Client: One residue stands out at this site: an arginine near the target's C-terminal end, reaching toward the binder beside a run of tyrosines. The target is an RNI-like protein from Glomeraceae, and the binder is a 78-residue minibinder. Here are both chains.

Target sequence: MKYESIGKVLKLIAESYPNLKYLNISTLCNGFAENDKGLCAIVNSCHKIEYLNISKRTEFSETSICNVIRSCPRFQYLDLSFCRITNITIEEIAKSCPKLKYLNLRGYYE
Starting binder sequence: MKEFKFSFIHKGERYTYIFESAEDEISSSTLAFLLKQAIYPAEGDEDEFEVKIERGDKTLRKETLTASEVRKEFKKLQ

A model of the two together, with the target as the first chain:
Amino acid sequence: MKYESIGKVLKLIAESYPNLKYLNISTLCNGFAENDKGLCAIVNSCHKIEYLNISKRTEFSETSICNVIRSCPRFQYLDLSFCRITNITIEEIAKSCPKLKYLNLRGYYE
Amino acid sequence: MKEFKFSFIHKGERYTYIFESAEDEISSSTLAFLLKQAIYPAEGDEDEFEVKIERGDKTLRKETLTASEVRKEFKKLQ
Repeated sequence: MKYESIGKVLKLIAESYPNLKYLNISTLCNGFAENDKGLCAIVNSCHKIEYLNISKRTEFSETSICNVIRSCPRFQYLDLSFCRITNITIEEIAKSCPKLKYLNLRGYYE
Repeated sequence: MKEFKFSFIHKGERYTYIFESAEDEISSSTLAFLLKQAIYPAEGDEDEFEVKIERGDKTLRKETLTASEVRKEFKKLQ
């Protein structure tokens, strides 16, 4: 059985569904090393996302998370719990996501 | 760490913001961010927001505010 990286899965999703509105990858397989390739593909192709759950995905850098936030102004739901973020991400959300109805920042400290 | 939930209802739509803090109260910077989120959907000064702040199972704040009152509180935190 062949293991597919999260980055490859996200790239396929981004290429296949540029009008994607809902993305939840919090329950997919573990990634321990930092790897932003999947989110970069989303940033480049998917600007209509309204729902994103990447809870506990510690492989994504704060820079890549902020890039998604900047590129997807339609977010109504963000679950960033236990992600590697600081107040920089919170400031970006405040600037970029005027339609946000749900935000989960559990695990964020400071 | 304590879990906090800030929520408001505006015209039947619920908005929910969940975060954690070691402190027993929400910091002024966090409260300013949360009040700013209520300002976005406001259409006029008399729009009403049913605001609730919870810490774990405890309700710390529950009241109905107008958009004018939300903006006034936000400005005091700046």

How does the starting design meet that arginine and its surroundings?

Consultant: The arginine is target R106, and two binder acids, E3 and E20, form salt bridges with it. Beside it, the binder's second strand runs along target residues K101 to L105. Binder T16 and I18 make backbone hydrogen bonds there, while binder E13 forms a salt bridge with target K101. On the binder's first helix, F33 sits against a greasy patch of target I90, I93, A94 and L103, and Y40 packs on target P98 and hydrogen-bonds to the backbone of A94. All of this is modelled: both the structures and the binding outcomes are computed, and nothing has been measured.

Client: Start with T to Y at position 30, on the binder's first helix. The old threonine has no steady contact with the target. What does the mutation do?

Consultant: Predicted binding is improved, so Y30 joins the baseline. The new tyrosine packs on target I90, L105 and E110. A likely reason is size: a large aromatic ring can cover target surface that the small threonine leaves open.

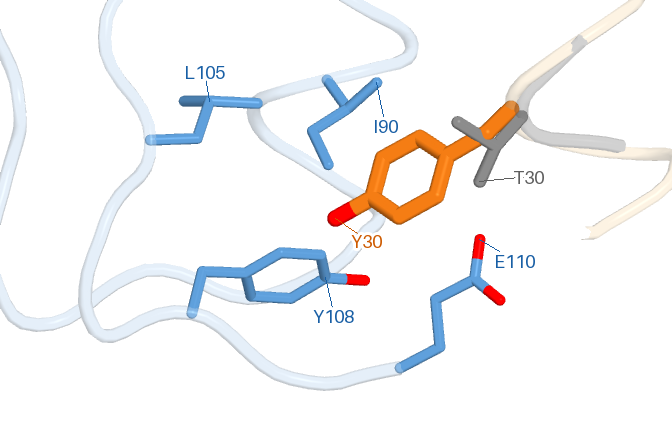
T to Y at position 30, with the old side chain in gray, the new one in orange and target residues I90, L105, Y108 and E110 in blue. Throughout, dashed lines are the polar contacts of just the one model drawn; the discussion ignores those that don't recur across predictions.

Client: Now A to D at position 22, in a binder loop. The alanine has no steady contact with the target either. Does a charge matter there?

Consultant: The mutation is predicted to be strongly deleterious, and the baseline stays as it is. D22 makes no steady contact with the target, just like the alanine before it, so the contacts do not explain the large drop.

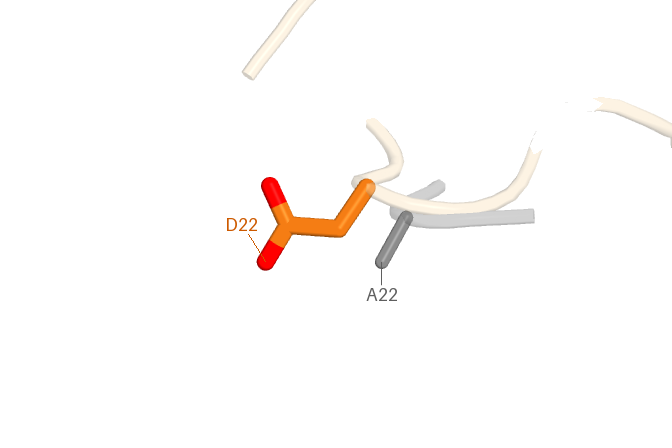
A to D at position 22, a loop position with no target residue close enough to be drawn.

Client: Take E to K at position 13, on the binder's second strand. The glutamate forms a salt bridge with target K101. What happens when its charge is reversed?

Consultant: Computed binding goes down by a large margin, and E13 stays in the baseline. The model finds no reliable placement for K13 at the interface. The likely problem is charge: a lysine facing target K101 puts two positive groups together where there was an attracting pair.

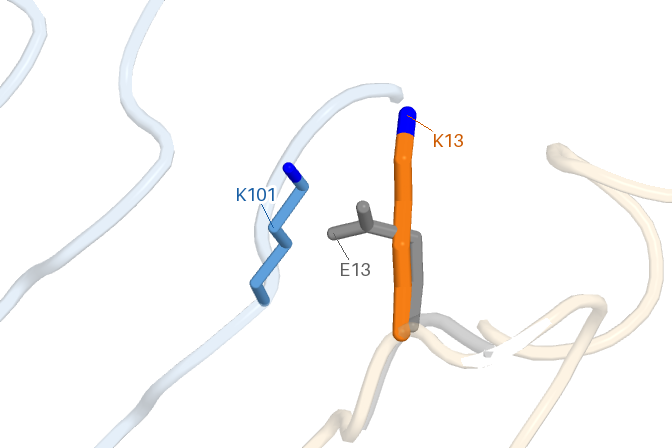
E to K at position 13, beside target K101.

Client: And E to S at position 20, further along the same strand? In the baseline that glutamate packs on target R106 and Y109, and hydrogen-bonds to Y109 and to the backbone of G107.

Consultant: This mutant is predicted to bind more weakly, so E20 is kept. S20 still hydrogen-bonds to the backbone of target G107 and packs on Y109, but its contact with R106 and its hydrogen bond to Y109 are gone. Serine is shorter and uncharged, which probably leaves the target's arginine less well matched.

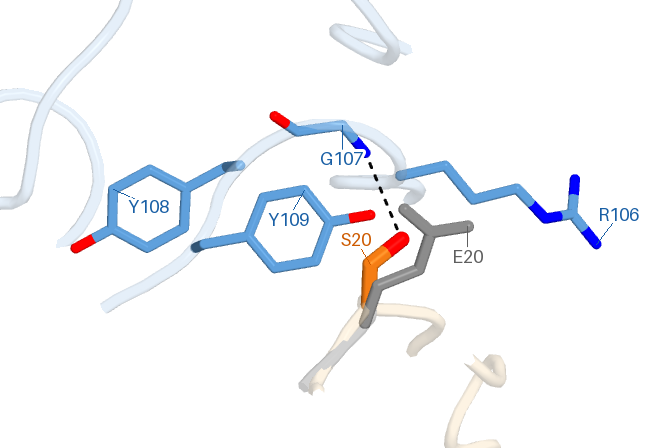
E to S at position 20, near target R106, G107, Y108 and Y109.

Client: Back to position 13, this time E to M. The glutamate's salt bridge with target K101 is again what is at stake. Can a greasy side chain of similar length stand in?

Consultant: It scores far below the baseline in the predictions, and E13 remains. M13 has no dependable position in the model. Methionine carries no charge to pair with the target's lysine, which is the probable reason.

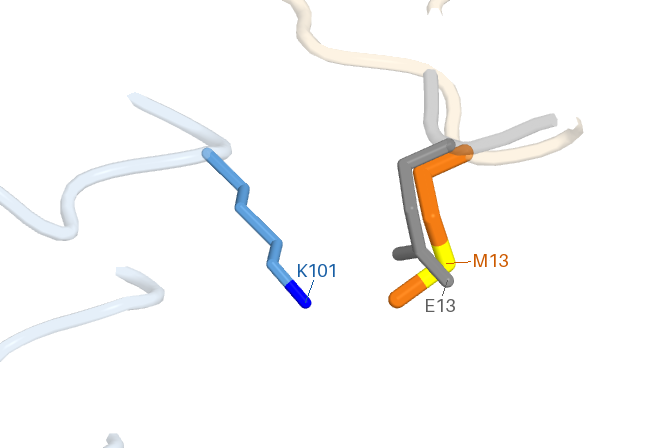
E to M at position 13, beside target K101.

Client: The following mutant carries three mutations at once: E to K at position 23, in a loop; P to A at position 41, on the first helix; and K to E at position 58, on the fourth strand. None of the old residues has a steady contact with the target. Can they matter?

Consultant: Together they are predicted to be beneficial, and all three enter the baseline. None of the new residues touches the target steadily. Elsewhere, binder E13 now also packs on target K101, and Y17 packs on target L100. An indirect effect on the binder's own shape is possible, but the contacts do not show it, and the credit cannot be divided among the three.

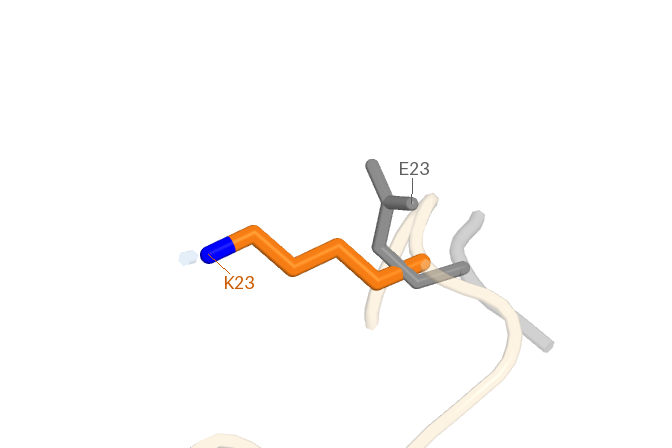
E to K at position 23, from the mutant that also carries P to A at position 41 and K to E at position 58, with no target residue close enough to be drawn.

Client: What about F to V at position 19, on the second strand? The phenylalanine packs on target L105.

Consultant: Predicted binding is reduced, and F19 stays. V19 still packs on target L105, while binder E13 loses its packing on K101. Valine is smaller, so it probably covers less of the greasy surface, though the listed contact at this position looks the same.

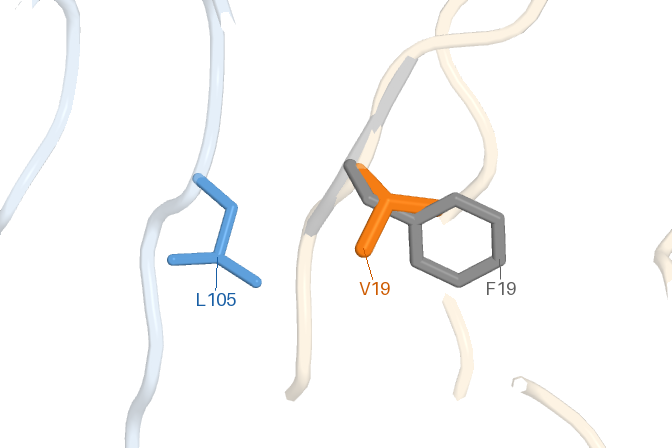
F to V at position 19, near target L105.

Client: Another triple mutant puts leucine in three places: E to L at position 3, F to L at position 33 and Y to L at position 40. The old E3 forms a salt bridge with target R106, F33 packs on target I90, I93, A94 and L103, and Y40 packs on target P98 and hydrogen-bonds to the backbone of A94. Is leucine good enough at all three?

Consultant: The set is predicted to bind more weakly, and none of it is kept. L3 packs on target R106 without a salt bridge, L33 reaches only A94, and L40 keeps P98 but loses its hydrogen bond. Binder E20 gains a salt bridge with R106, while Y17 loses its packing on L100. Lost charge, aromatic surface and polarity may each contribute, but this mutant cannot say which matters most.

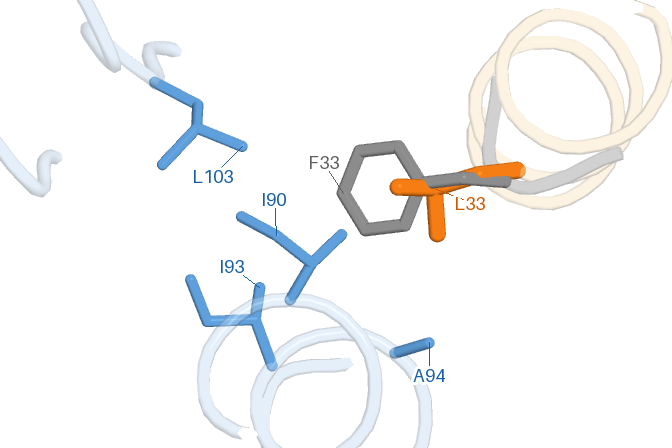
F to L at position 33, from the mutant that also carries E to L at position 3 and Y to L at position 40, near target I90, I93, A94 and L103.

Client: Consider I to T at position 18, in the middle of the strand pairing. The isoleucine packs on target Y102, N104 and R106, and its backbone hydrogen-bonds with L103 and L105. Could a polar side chain find partners of its own?

Consultant: It does find them, yet computed binding falls far below the baseline, so I18 stays. T18 keeps the backbone hydrogen bonds and adds side-chain ones to target N104 and to the backbone of L103. What disappears is the packing on Y102, N104 and R106, and binder E13 also stops packing on K101. The extra hydrogen bonds probably do not repay the lost greasy contact.

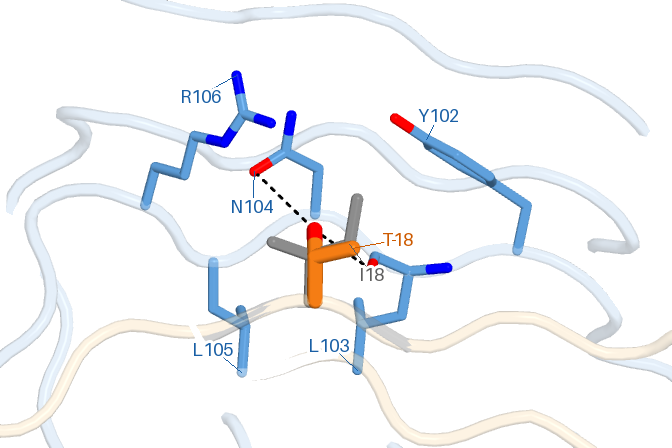
I to T at position 18, near target Y102, L103, N104, L105 and R106.

Client: Next to Y30 on the first helix is S29, which hydrogen-bonds to target E110. What does S to D at position 29 do?

Consultant: Predicted binding is essentially unchanged, and the baseline keeps its serine. D29 has only marginal contact with target E110, as might be expected of two negative charges. Since the prediction hardly moves, the serine's hydrogen bond seems to count for little.

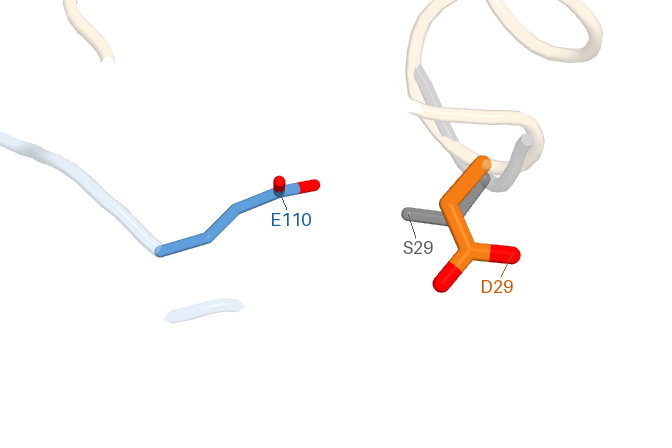
S to D at position 29, near target E110.

Client: F to Y at position 33 adds just one hydroxyl group. The phenylalanine packs on target I90, I93, A94 and L103. Is the ring enough?

Consultant: This mutant scores below the baseline in the predictions, and F33 is retained. Y33 packs only on target L103. Binder Y17 also loses its packing on L100, and Y40 its hydrogen bond to the backbone of A94. The added polar group probably sits poorly against such a greasy patch.

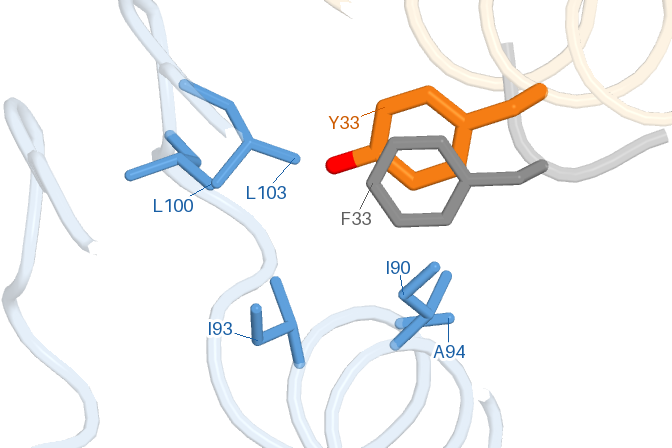
F to Y at position 33, near target I90, I93, A94, L100 and L103.

Client: Position 18 again, now I to F. The isoleucine's packing on target Y102, N104 and R106 and its backbone hydrogen bonds with L103 and L105 are the reference. Is a larger greasy side chain an advantage?

Consultant: The mutation is predicted to be deleterious, and I18 stays. F18 makes the same listed contacts as the isoleucine. Around it, binder E3 gains packing on R106, while E13 loses its packing on K101 and T16 its packing on Y102. The larger ring may disturb its neighbors, but that is a tentative reading.

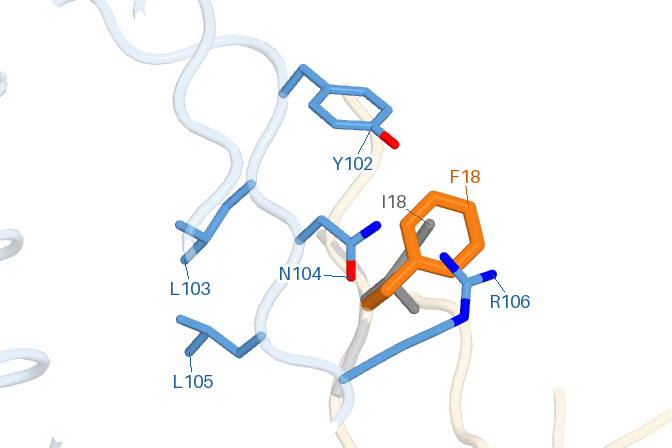
I to F at position 18, near target Y102, L103, N104, L105 and R106.

Client: What if position 30 goes from Y back to T? In the current baseline, Y30 packs on target I90, Y108 and E110.

Consultant: Predicted binding is reduced, and Y30 is kept. T30 hydrogen-bonds to target E110 but has none of the tyrosine's packing, and binder Y17 loses its contact with L100. This fits the idea that the ring's size is useful here.

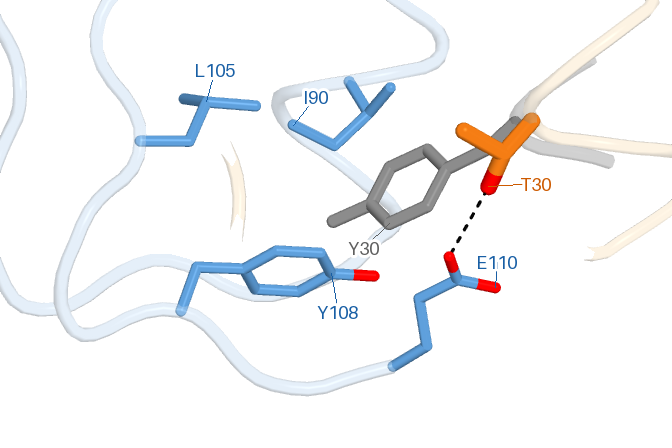
Y to T at position 30, near target I90, L105, Y108 and E110.

Client: Now three neighbors on the second strand change together: R to A at position 14, Y to E at position 15 and T to V at position 16. R14 has slight contact with target K101, Y15 packs on K101, and T16 packs on Y102 and makes backbone hydrogen bonds with K101 and L103. How does the strand cope?

Consultant: Badly, in the model: the mutant is predicted to bind much more weakly, and all three old residues stay. None of the new ones has a trustworthy placement against the target. Losing the tyrosine's aromatic surface may be part of the cause, but the mutations were never separated, so the blame cannot be assigned.

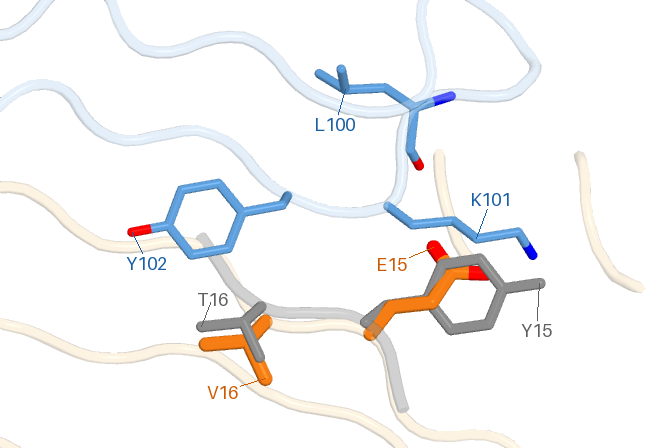
Y to E at position 15 and T to V at position 16, from the mutant that also carries R to A at position 14, near target L100, K101 and Y102.

Client: Position 13 once more, with E to D. The glutamate both packs on target K101 and forms a salt bridge with it. Does the shorter acid serve?

Consultant: It is predicted to be neutral, so the baseline keeps E13. D13 holds the salt bridge with target K101 but loses the packing. Keeping the negative charge is probably what matters most.

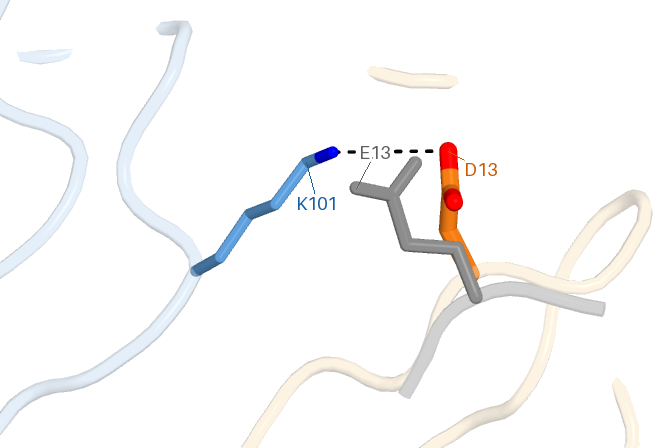
E to D at position 13, beside target K101.

Client: And S to L at position 29, where the serine hydrogen-bonds to target E110?

Consultant: Predicted binding is improved, and L29 enters the baseline. The leucine packs on target N87. Nearby, binder F19 now packs on target I90, and Y30 trades its packing on E110 for a hydrogen bond to that residue's backbone. Binder T16 loses its packing on Y102. The larger, greasier side chain probably covers more of the target than serine can.

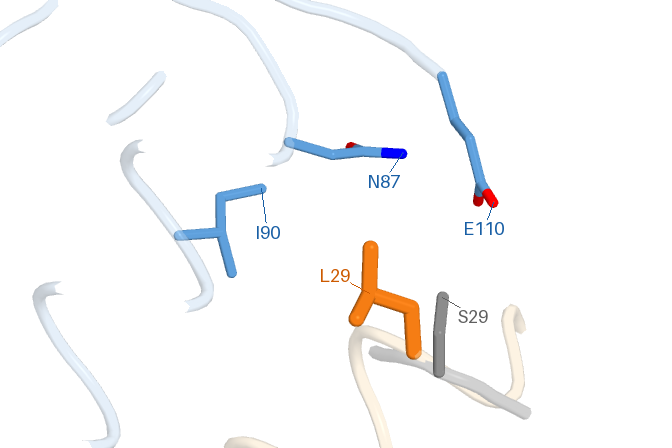
S to L at position 29, near target N87, I90 and E110.

Client: Which design stands at the end?

Consultant: The best is the last baseline, which carries T to Y at 30, E to K at 23, P to A at 41, K to E at 58 and S to L at 29. It is predicted to bind far better than the starting design, though whether it really binds is unknown.

Final binder sequence: MKEFKFSFIHKGERYTYIFESAKDEISSLYLAFLLKQAIYAAEGDEDEFEVKIERGDETLRKETLTASEVRKEFKKLQ

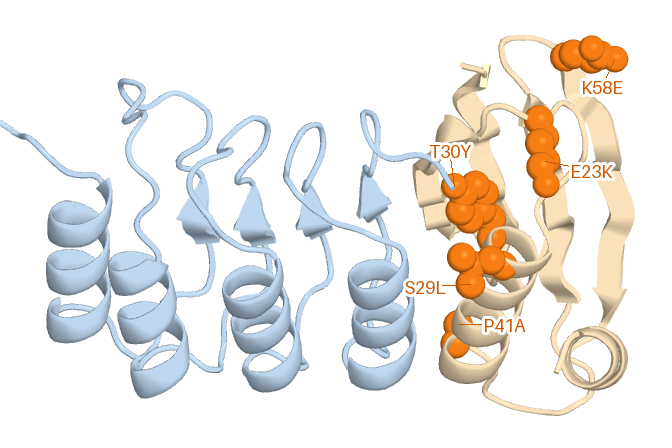
The whole final complex, with the target in pale blue, the binder in pale orange and the side chains that differ from the start shown as orange spheres.

Client: So what does this target want from a binder?

Consultant: The predictions favor a strand laid along target K101 to L105, with matched side chains around it. Position 13 wants a negative charge for target K101: aspartate does about as well as glutamate, while lysine and methionine fare far worse. Position 18 wants isoleucine; threonine is too polar, and phenylalanine also loses ground. Position 19 favors phenylalanine over valine, and position 20 favors glutamate over serine, near target R106.

On the helix, position 33 wants a greasy aromatic against target I90, I93, A94 and L103. Tyrosine there is predicted to be worse, and leucine was seen only in a losing set. Position 30 favors tyrosine over threonine, and position 29 gains from leucine but not from aspartate.

Some lessons stay open. E3 and Y40 make sensible contacts, but were changed only together with F33, and positions 14 to 16 were changed only as a group. The gain from positions 23, 41 and 58 is also shared. Avoid aspartate at position 22, even though the contacts do not say why. Above all, a new hydrogen bond is no guarantee: at positions 18 and 30, threonine gains one and is still predicted to bind more weakly.